# A small binder at the tryptophan face of anthranilate synthase component II

Let's begin with a tryptophan. Its broad indole ring projects from a helix of our target, aminodeoxychorismate/anthranilate synthase component II from Nocardioidaceae, with acidic residues to one side and a loop bearing isoleucine and leucine to the other. All structures and binding outcomes here are computational predictions, not measurements.

Here is the target: MTVLVVDHHDSYTWNLVHLIAGVTGTLPDVVEHDEPGVLERARGYRHLVLSPGPGHPASPRDFALGSAVFQLGRPVLGVCLGMQALAVAYGGTVERIEPAHGEVAAVEHDGTGVFAGVPDGVAAVRYHSLAVTVVPDELRVTATADGVVMGLAHRTLPLHGVQFHPESILSEHGALVIANFLEPV

And here is the starting minibinder, 65 residues long: MIERVQFRLERVDGDAYAIAQYLKDGKIYEETYRIPPRPDAGDRRARRRHAYEFQTELYEELLRR

Co-folded model of the target and the binder:
């Protein structure tokens, strides 16, 4: 099972890498988002995971791959910044909100995709000051907490996003979220 | 015993720090560790790889407590 993590220079990337490794039994390869040739390298992997990161998903400095990473024909899971980039790639809007600085939220979800078998109201950690405020038609909302979009999925393609940090020690069932993403279908 | 560990990587004025947060006996603890620079890690990507290796070694040390 081959996974590439695209690192957006996040403070928590080590945790995400090791969460994935705990599910697969193998450390994923890691590339920084602004390296030369990332998109070509990504074609050699079955799954792509886009890390959290600082800044805004529409800024090439903060998210260098733009929409192209979602067009490679590979399953993609976007975490935090990565989910926001999925929304922007399809014409959604990301705006500043009241910041979350490690708050634990009860996430309501639809039990589909990455949330299969995850209890409703699952505790998950939020570290973000930006949120998806307009969801494009190609995406559906799979999870919310307190009126904030916490999960997105493309309606027909294997493109997924979560706003919370499944890799945090205070997030419940993060390994199941990863395992669901990595399963075929 | 320590059940779960996470790291936050911080850079302040060219110095790198691993801030470890871990769960022990139902309580959350936080400790800050300076990541000593390496002469053979001169570019940003090499420094980031070094920071990852440091965090991995620190993780193993924390689990031994």
């Amino acid at each position: 099972m081959t996974v590439l993590v695209v690192d957006h220079h996040d403070s928590y990337t080590w945790n995400l890498v090791h969460l994935i490794a705990g599910v697969t039994g193998t450390l994923p390869d890691v590339v920084e988002h602004d390296e030369p040739g990332v998109l070509e390298r990504a074609r050699g992997y079955r799954h792509l995971v886009l890390s959290p990161g600082p800044g805004h998903p529409a800024s090439p400095r903060d998210f260098a791959l733009g929409s192209a990473v979602f067009q490679l024909g590979r399953p993609v899971l976007g975490v935090c910044l990565g989910m926001q980039a999925l929304a922007v790639a399809y014409g959604g809007t990301v705006e500043r909100i009241e910041p979350a600085h490690g708050e634990v939220a009860a996430v309501e979800h639809d039990g589909t995709g990455v949330f299969a078998g995850v209890p409703d109201g699952v505790a998950a950690v939020r570290y973000h000051s930006l949120a998806v405020t307009v969801v494009p038609d190609e995406l559906r909302v799979t999870a919310t907490a307190d009126g904030v979009v916490m999960g997105l999925a493309h309606r027909t393609l294997p493109l997924h996003g979560v706003q919370f940090h499944p890799e945090s020690i205070l997030s419940e069932h993060g390994a199941l979220v990863i395992a669901n993403f990595l399963e075929p279908v | 015993m320590i059940e779960r560990v996470q790291f936050r990587l911080e850079r302040v004025d060219g110095d790198a720090y691993a801030i470890a947060q871990y769960l022990k006996d139902g309580k959350i603890y936080e400790e800050t560790y300076r990541i000593p620079p390496r002469p053979d890690a001169g570019d940003r990507r090499a420094r980031r790889r070094h920071a990852y290796e440091f965090q991995t070694e620190l993780y193993e040390e924390l689990l031994r407590r």

That tryptophan is the target's Trp14, and the binder meets it with its helix and first strand. All changes are to the binder. We compare each mutant with the template, meaning the best design so far.

## The first strand and the facing helix

Our first mutant changes arginine 4 to phenylalanine and glutamine 6 to asparagine, and is far less likely to bind, by the model. In the template, both residues lie against the target's Ile169 and hydrogen-bond to it and to Ser168. Phenylalanine cannot donate such bonds, and asparagine may fall short. The mutant has no reliable placement, so that is inference.

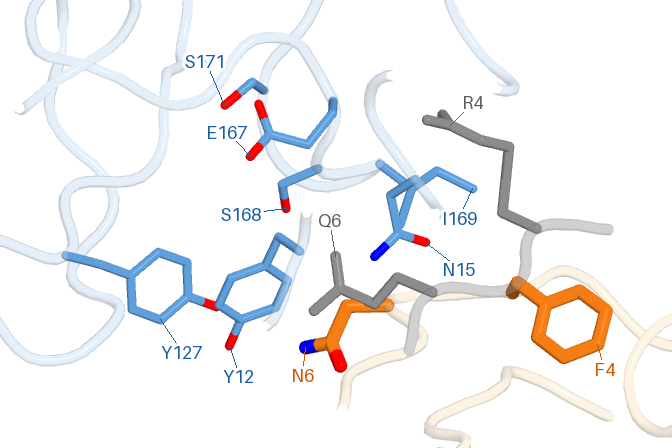
Arginine 4 to phenylalanine and glutamine 6 to asparagine near Ser168 and Ile169, with old side chains gray, new ones orange and target residues blue. In every panel, a dashed line is a polar contact in that particular model; the text counts only contacts that most of the models share.

On the helix, arginine 48 to tyrosine with glutamine 55 to tyrosine is predicted to destabilize the complex severely. Binder Arg48 forms a salt bridge with the target's Asp7, rests on His9 and bonds to the Asp10 backbone, while binder Gln55 touches target Trp14. No dependable pose emerges; the lost charge and the added bulk are both suspects.

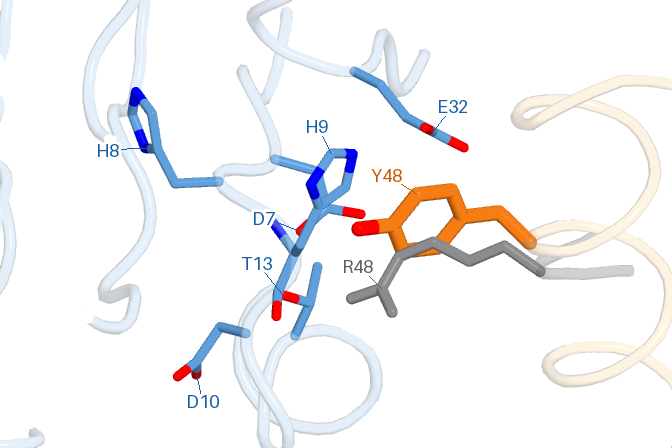
Arginine 48 to tyrosine, overlaid on the template's pose, near target Asp7, His9 and Asp10.

Now pair arginine 48 to tyrosine with threonine 56 to alanine. Again, the model finds binding far less likely, and cannot place the binder with confidence. Besides surrendering the salt bridge, this mutant removes the hydroxyl of Thr56, a residue that hydrogen-bonds to target Trp14.

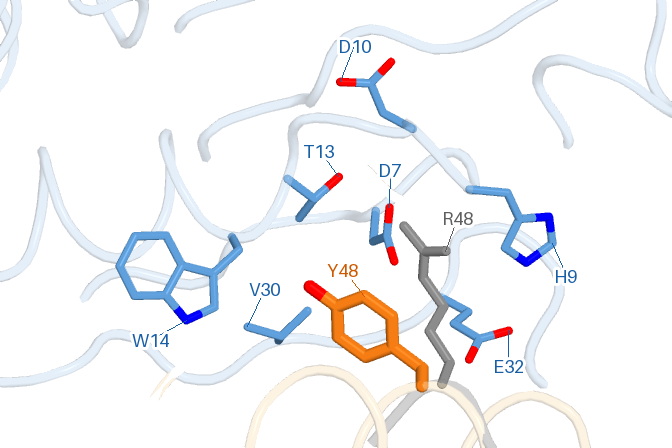
Arginine 48 to tyrosine, superimposed on the template's pose, with target Asp7, His9 and Trp14.

Next come phenylalanine 7 to histidine, arginine 8 to leucine, leucine 9 to phenylalanine and tyrosine 59 to glutamine. The predicted destabilization is large, and the pose uncertain. The original strand residues lie against the target's Trp14, Tyr12 and Ser11, respectively, and binder Tyr59 also covers Trp14. Making two neighbors of that indole more polar may be costly.

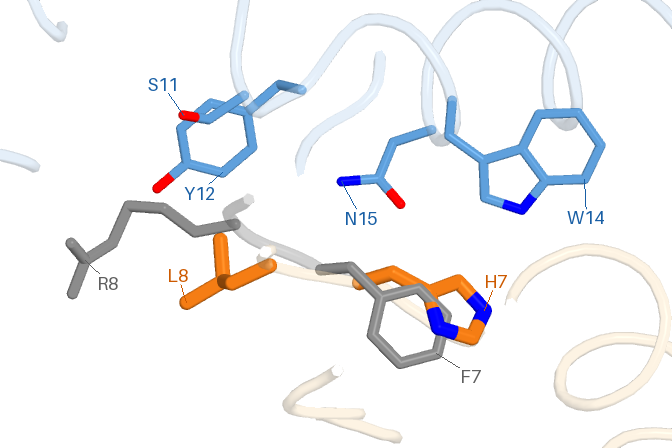
Phenylalanine 7 to histidine and arginine 8 to leucine, beside target Ser11, Tyr12, Trp14 and Asn15.

With leucine 23 to alanine and arginine 48 to aspartate, the mutant is much less likely to bind, by the model. Leu23, on the second strand, only grazes target Ile169. There is no trustworthy pose to inspect, but a carboxylate facing target Asp7 would plausibly turn attraction into repulsion.

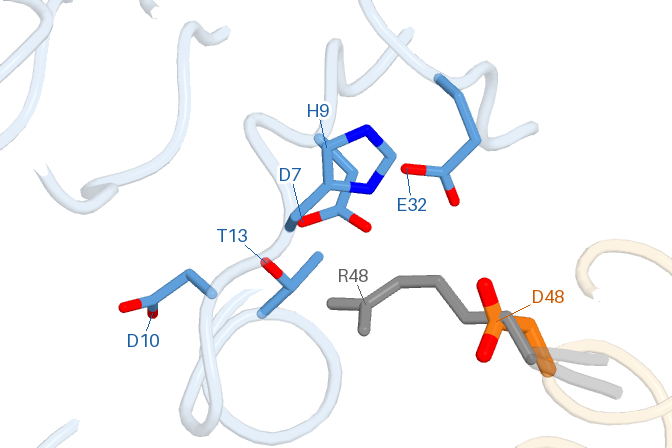
Arginine 48 to aspartate, near target Asp7, Asp10 and Glu32.

What about phenylalanine 7 to tyrosine and leucine 23 to phenylalanine? Together they are predicted to destabilize the complex greatly, leaving its arrangement unresolved. An extra hydroxyl may fit poorly beside target Trp14, or the new ring may crowd the binder's sheet. The contacts cannot tell us which.

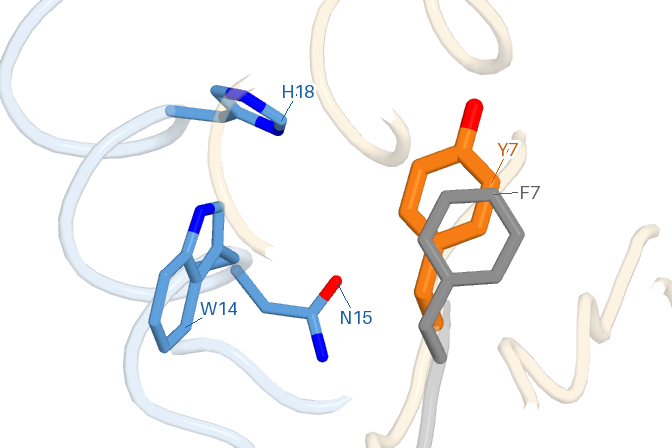
Phenylalanine 7 to tyrosine, with target Trp14, Asn15 and His18.

## Around Ser11 and the acidic patch

This mutant takes arginine 8 to leucine, leucine 9 to serine, arginine 48 to methionine and tyrosine 52 to threonine. By the model, it is far less likely to bind and has no clear docking position. Methionine cannot replace the salt bridge to target Asp7. Threonine lacks the reach of Tyr52, which bonds to that same aspartate and lies across target Thr13 and Trp14.

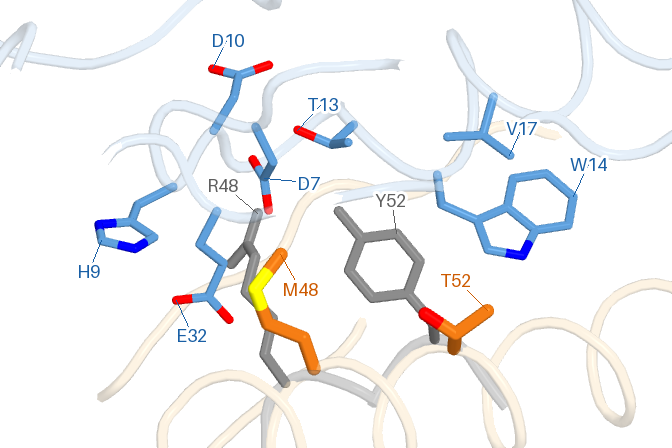
Arginine 48 to methionine and tyrosine 52 to threonine, overlaid on the template's pose, near target Asp7, Thr13 and Trp14.

Suppose we change arginines 4, 45 and 48 to lysine, and leucine 9 to phenylalanine. The complex is predicted to be strongly destabilized, though here we have a pose to read. Binder Lys48 bridges to target Asp7 and Glu32 but lets go of His9 and Asp10. Binder Lys45 keeps target Glu35 and loses Asp34, while Lys4 shifts its hydrogen bonding to target Ser171.

The binder's Phe9 loses the backbone pairing with target Ser11, its Phe7 moves from target Trp14 to His18, and its Tyr52 releases target Asp7. Preserving charge is not enough in this combination, perhaps because lysine lacks arginine's spread of hydrogen-bond donors, perhaps because the strand is displaced.

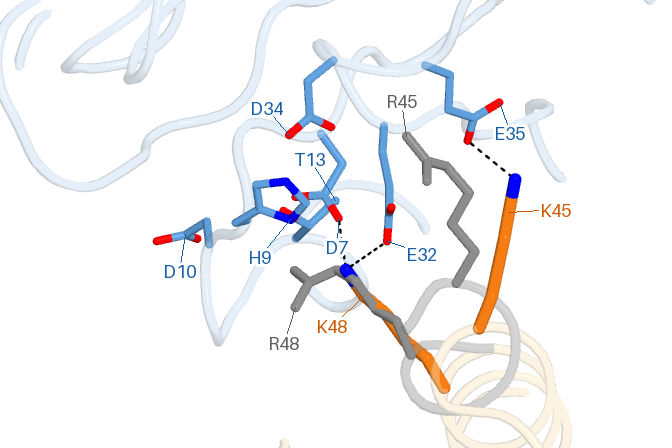
Arginines 45 and 48 to lysine, among target Asp7, Glu32, Asp34 and Glu35.

## The neighbors of Trp14

Changing tyrosine 52 to valine and tyrosine 59 to phenylalanine makes binding far less likely, by the model. Both tyrosines touch target Trp14 in the template. The mutant's placement is unreliable, but I suspect valine is too short to cover Thr13 and Trp14 as a ring does.

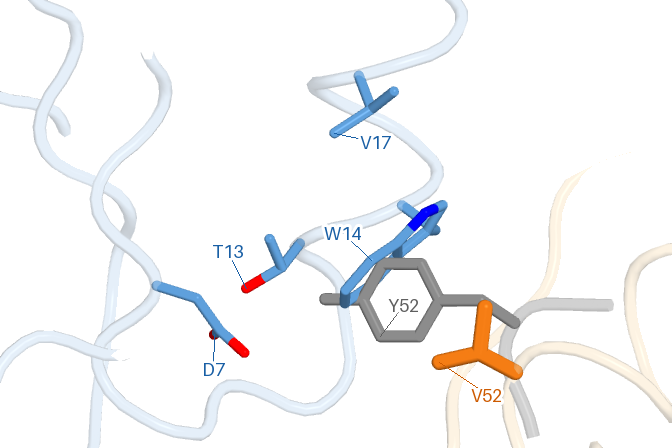
Tyrosine 52 to valine, near target Asp7, Thr13 and Trp14.

For phenylalanine 7 to histidine with leucine 9 to glutamate, the prediction is a sharp destabilization, with no settled pose. A more polar ring replaces the one against target Trp14, and a charge replaces the leucine against target Ser11. Either could be expensive to shield from water.

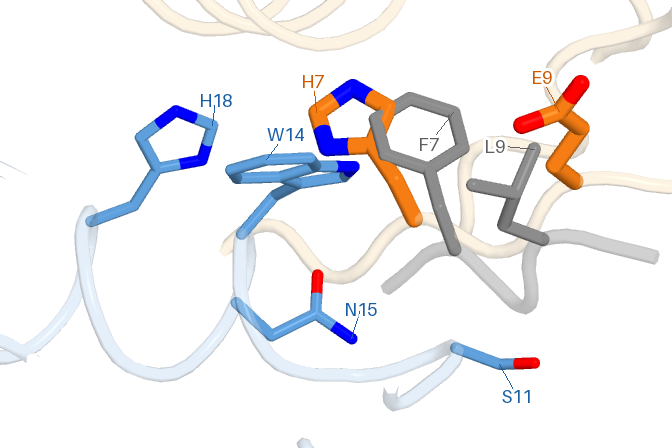
Phenylalanine 7 to histidine and leucine 9 to glutamate, beside target Ser11, Trp14 and Asn15.

Take arginine 44 to leucine and arginine 48 to isoleucine. This mutant is far less likely to bind, by the model, and its position is uncertain. Arg44 merely brushes target Glu32, whereas Arg48 pairs with target Asp7. Hydrocarbon side chains offer those carboxylates no partner.

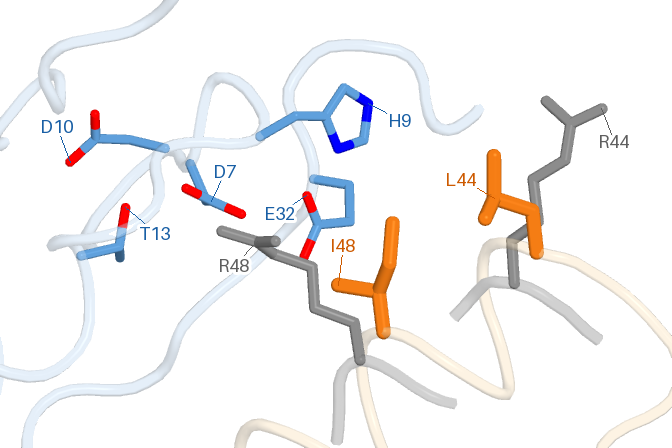
Arginine 44 to leucine and arginine 48 to isoleucine, facing target Asp7, Asp10 and Glu32.

Now try tyrosine 52 to phenylalanine and glutamine 55 to methionine. These changes are predicted to stabilize the complex, and the mutant becomes our template. Phe52 gives up the hydrogen bond to target Asp7, but stays against Thr13 and Trp14 and bonds to Trp14 through its backbone. Met55 meets the indole as glutamine did, now with a flexible, nonpolar chain. Together they probably make a better hydrophobic seat for it.

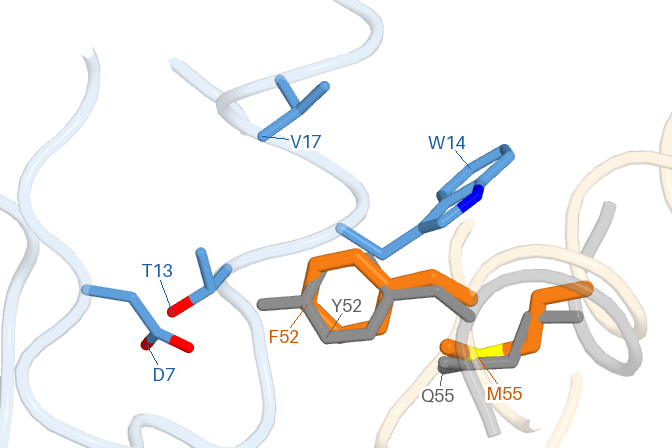
Tyrosine 52 to phenylalanine and glutamine 55 to methionine, around target Thr13 and Trp14.

From there, arginine 8 to isoleucine with methionine 55 to tyrosine makes binding much less likely, by the model. No convincing pose remains. Branched isoleucine may lie less well along target Tyr12 than arginine's long chain, and a rigid ring may crowd target Trp14.

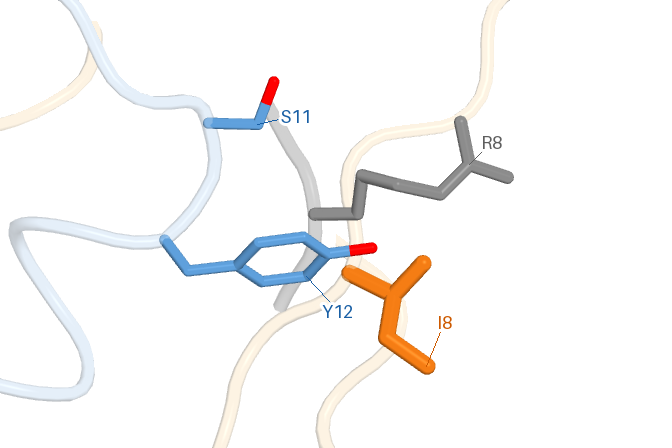
Arginine 8 to isoleucine, beside target Ser11 and Tyr12.

## The Ile169 loop and the rim of the site

Arginine 4 to valine with isoleucine 28 to glutamine is predicted to destabilize the complex substantially. Val4 still touches target Ile169, but Gln28, on the third strand, loses isoleucine's contact with target Leu170. The binder shifts, breaking the hydrogen bonds of its Gln6 and Arg45 with the target's backbone at Ile169 and Asp34, although its Thr56 gains contact with target Trp14. The nonpolar contact at this edge may help hold the whole binder in register.

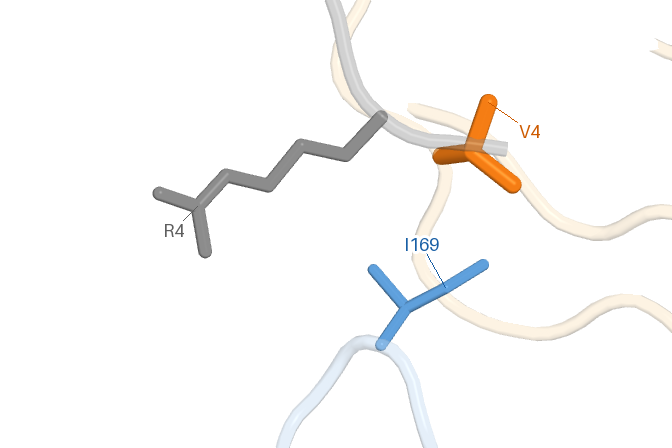
Arginine 4 to valine at target Ile169, with the old binder laid onto the new pose.

Consider arginine 8 to lysine and threonine 56 to aspartate. The model rates this mutant more likely to bind, so we carry both changes forward. Lys8 keeps target Tyr12 and also lies against Ser11. Asp56 keeps the hydrogen bond to target Trp14 and adds one to His18; a carboxylate is a natural acceptor for their ring NH groups. Elsewhere, binder Arg48 gains a bond to target Thr13, while the Arg45 bridge to target Glu32 and the Phe52 backbone bond disappear.

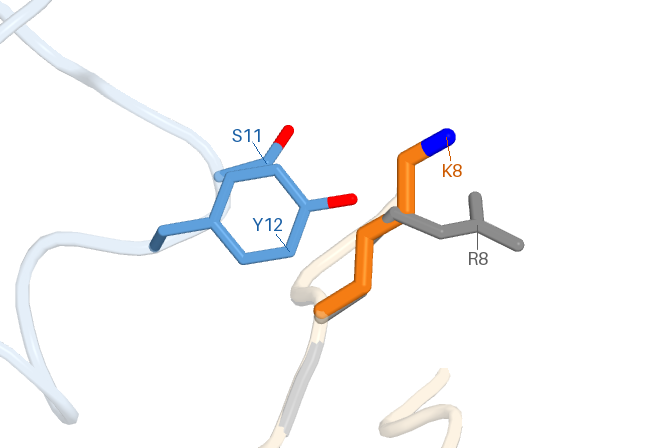
Arginine 8 to lysine, alongside target Ser11 and Tyr12.

Next, glutamine 6 to glutamate, glutamine 21 to phenylalanine, tyrosine 22 to leucine and tyrosine 59 to leucine are together predicted to stabilize the complex. This is our new template. Glu6 retains the bonds to target Ser168 and Ile169 and adds contact with Tyr12, while Leu59 still covers target Trp14. Binder positions 21 and 22 remain marginal, but neighboring Leu23 now settles against target Ile169, and Arg48 loses its bond to target Thr13. A closer fit at the loop may explain the gain, though we cannot credit any single change.

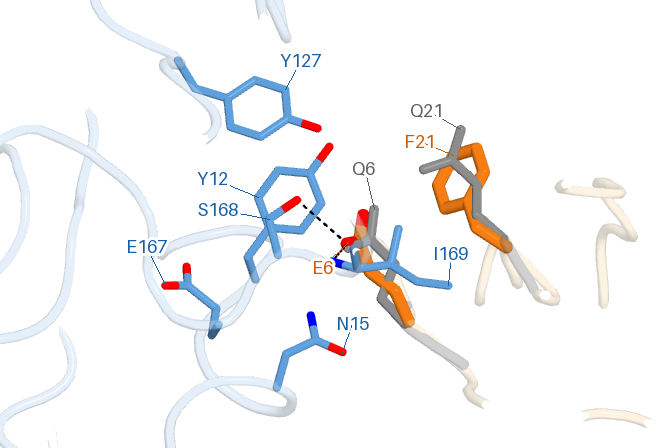
Glutamine 6 to glutamate and glutamine 21 to phenylalanine, near target Tyr12, Ser168 and Ile169.

With phenylalanine 21 to asparagine, leucine 22 to tyrosine, lysine 27 to glutamate and phenylalanine 52 to tyrosine, binding becomes less likely, by the model. The first three positions have little or no target contact, before or after. Tyr52 touches target Trp14 and bonds to its backbone, but loses Thr13 without recovering Asp7. Binder Glu6 and Leu23 also lose their contacts with target Tyr12 and Ile169, respectively, suggesting a looser fit.

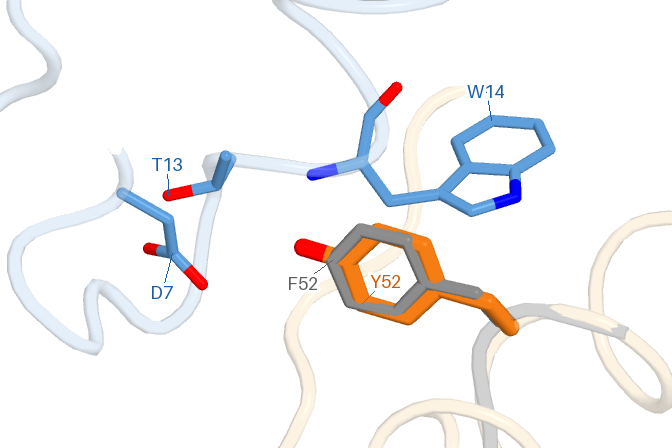
Phenylalanine 52 to tyrosine, with target Asp7, Thr13 and Trp14.

Arginine 48 to tyrosine with phenylalanine 52 to leucine is predicted to destabilize the complex heavily. Tyr48 hydrogen-bonds to target Asp7 and touches Val30 and Glu32, but the salt bridge and the contacts with His9 and Asp10 are gone. Leu52 keeps target Trp14 and loses Thr13. The new contacts apparently cannot make up for those losses.

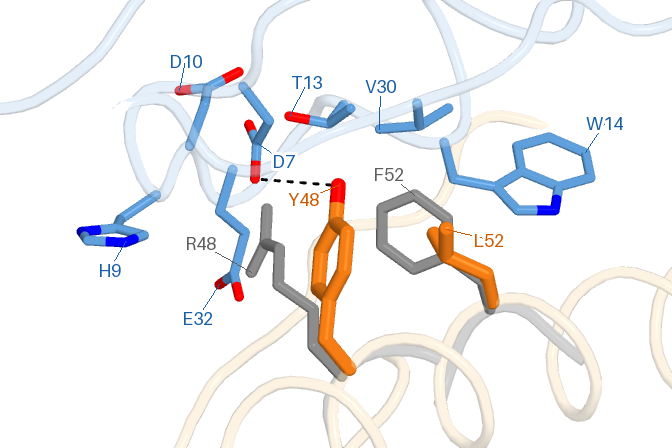
Arginine 48 to tyrosine and phenylalanine 52 to leucine, among target Asp7, Thr13, Trp14 and Glu32.

## The whole interface

The best design is the template carrying Glu6, Lys8, Phe21, Leu22, Phe52, Met55, Asp56 and Leu59. By the model, it is far more likely to bind than our starting design, and its interface is predicted with confidence.

Its sequence is: MIERVEFKLERVDGDAYAIAFLLKDGKIYEETYRIPPRPDAGDRRARRRHAFEFMDELLEELLRR

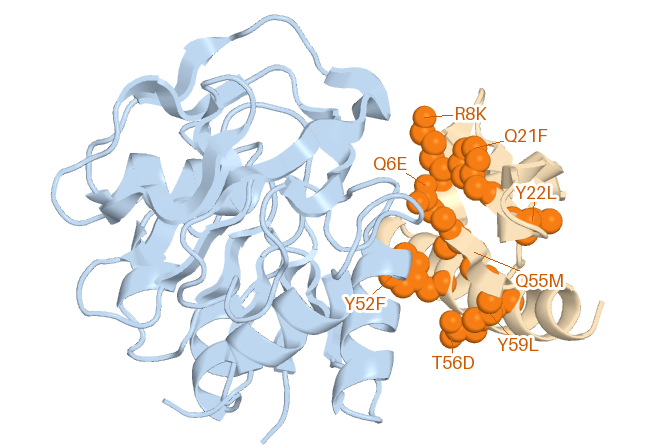
The final complex, with the target pale blue, the binder pale orange and side chains that differ from the start as orange spheres.

So what does this target want? Since the changes always come in groups, each preference is an inference. Around target Trp14, the predictions favor a nonpolar seat of binder Phe7, Phe52, Met55 and Leu59, with Asp56 bonding to the target's Trp14 and His18. At the acidic patch, they favor arginines: binder Arg48 for target Asp7, Arg45 for Glu35 and Arg44 for Asp34.

Along the binder's sheet, they favor Leu9 with its backbone paired to target Ser11, and a long, flexible Lys8 against target Tyr12. Binder Arg4 and Glu6 hydrogen-bond to the target's Ile169 loop, while binder Leu23 and Ile28 supply nonpolar partners for Ile169 and Leu170.

The predictions argue against more polar rings at binder position 7, leucine or isoleucine at 8, nonaromatic side chains at 52 and tyrosine at 55. They also caution against replacing Leu9 or Arg48: every mutant that does so is predicted to be far less likely to bind.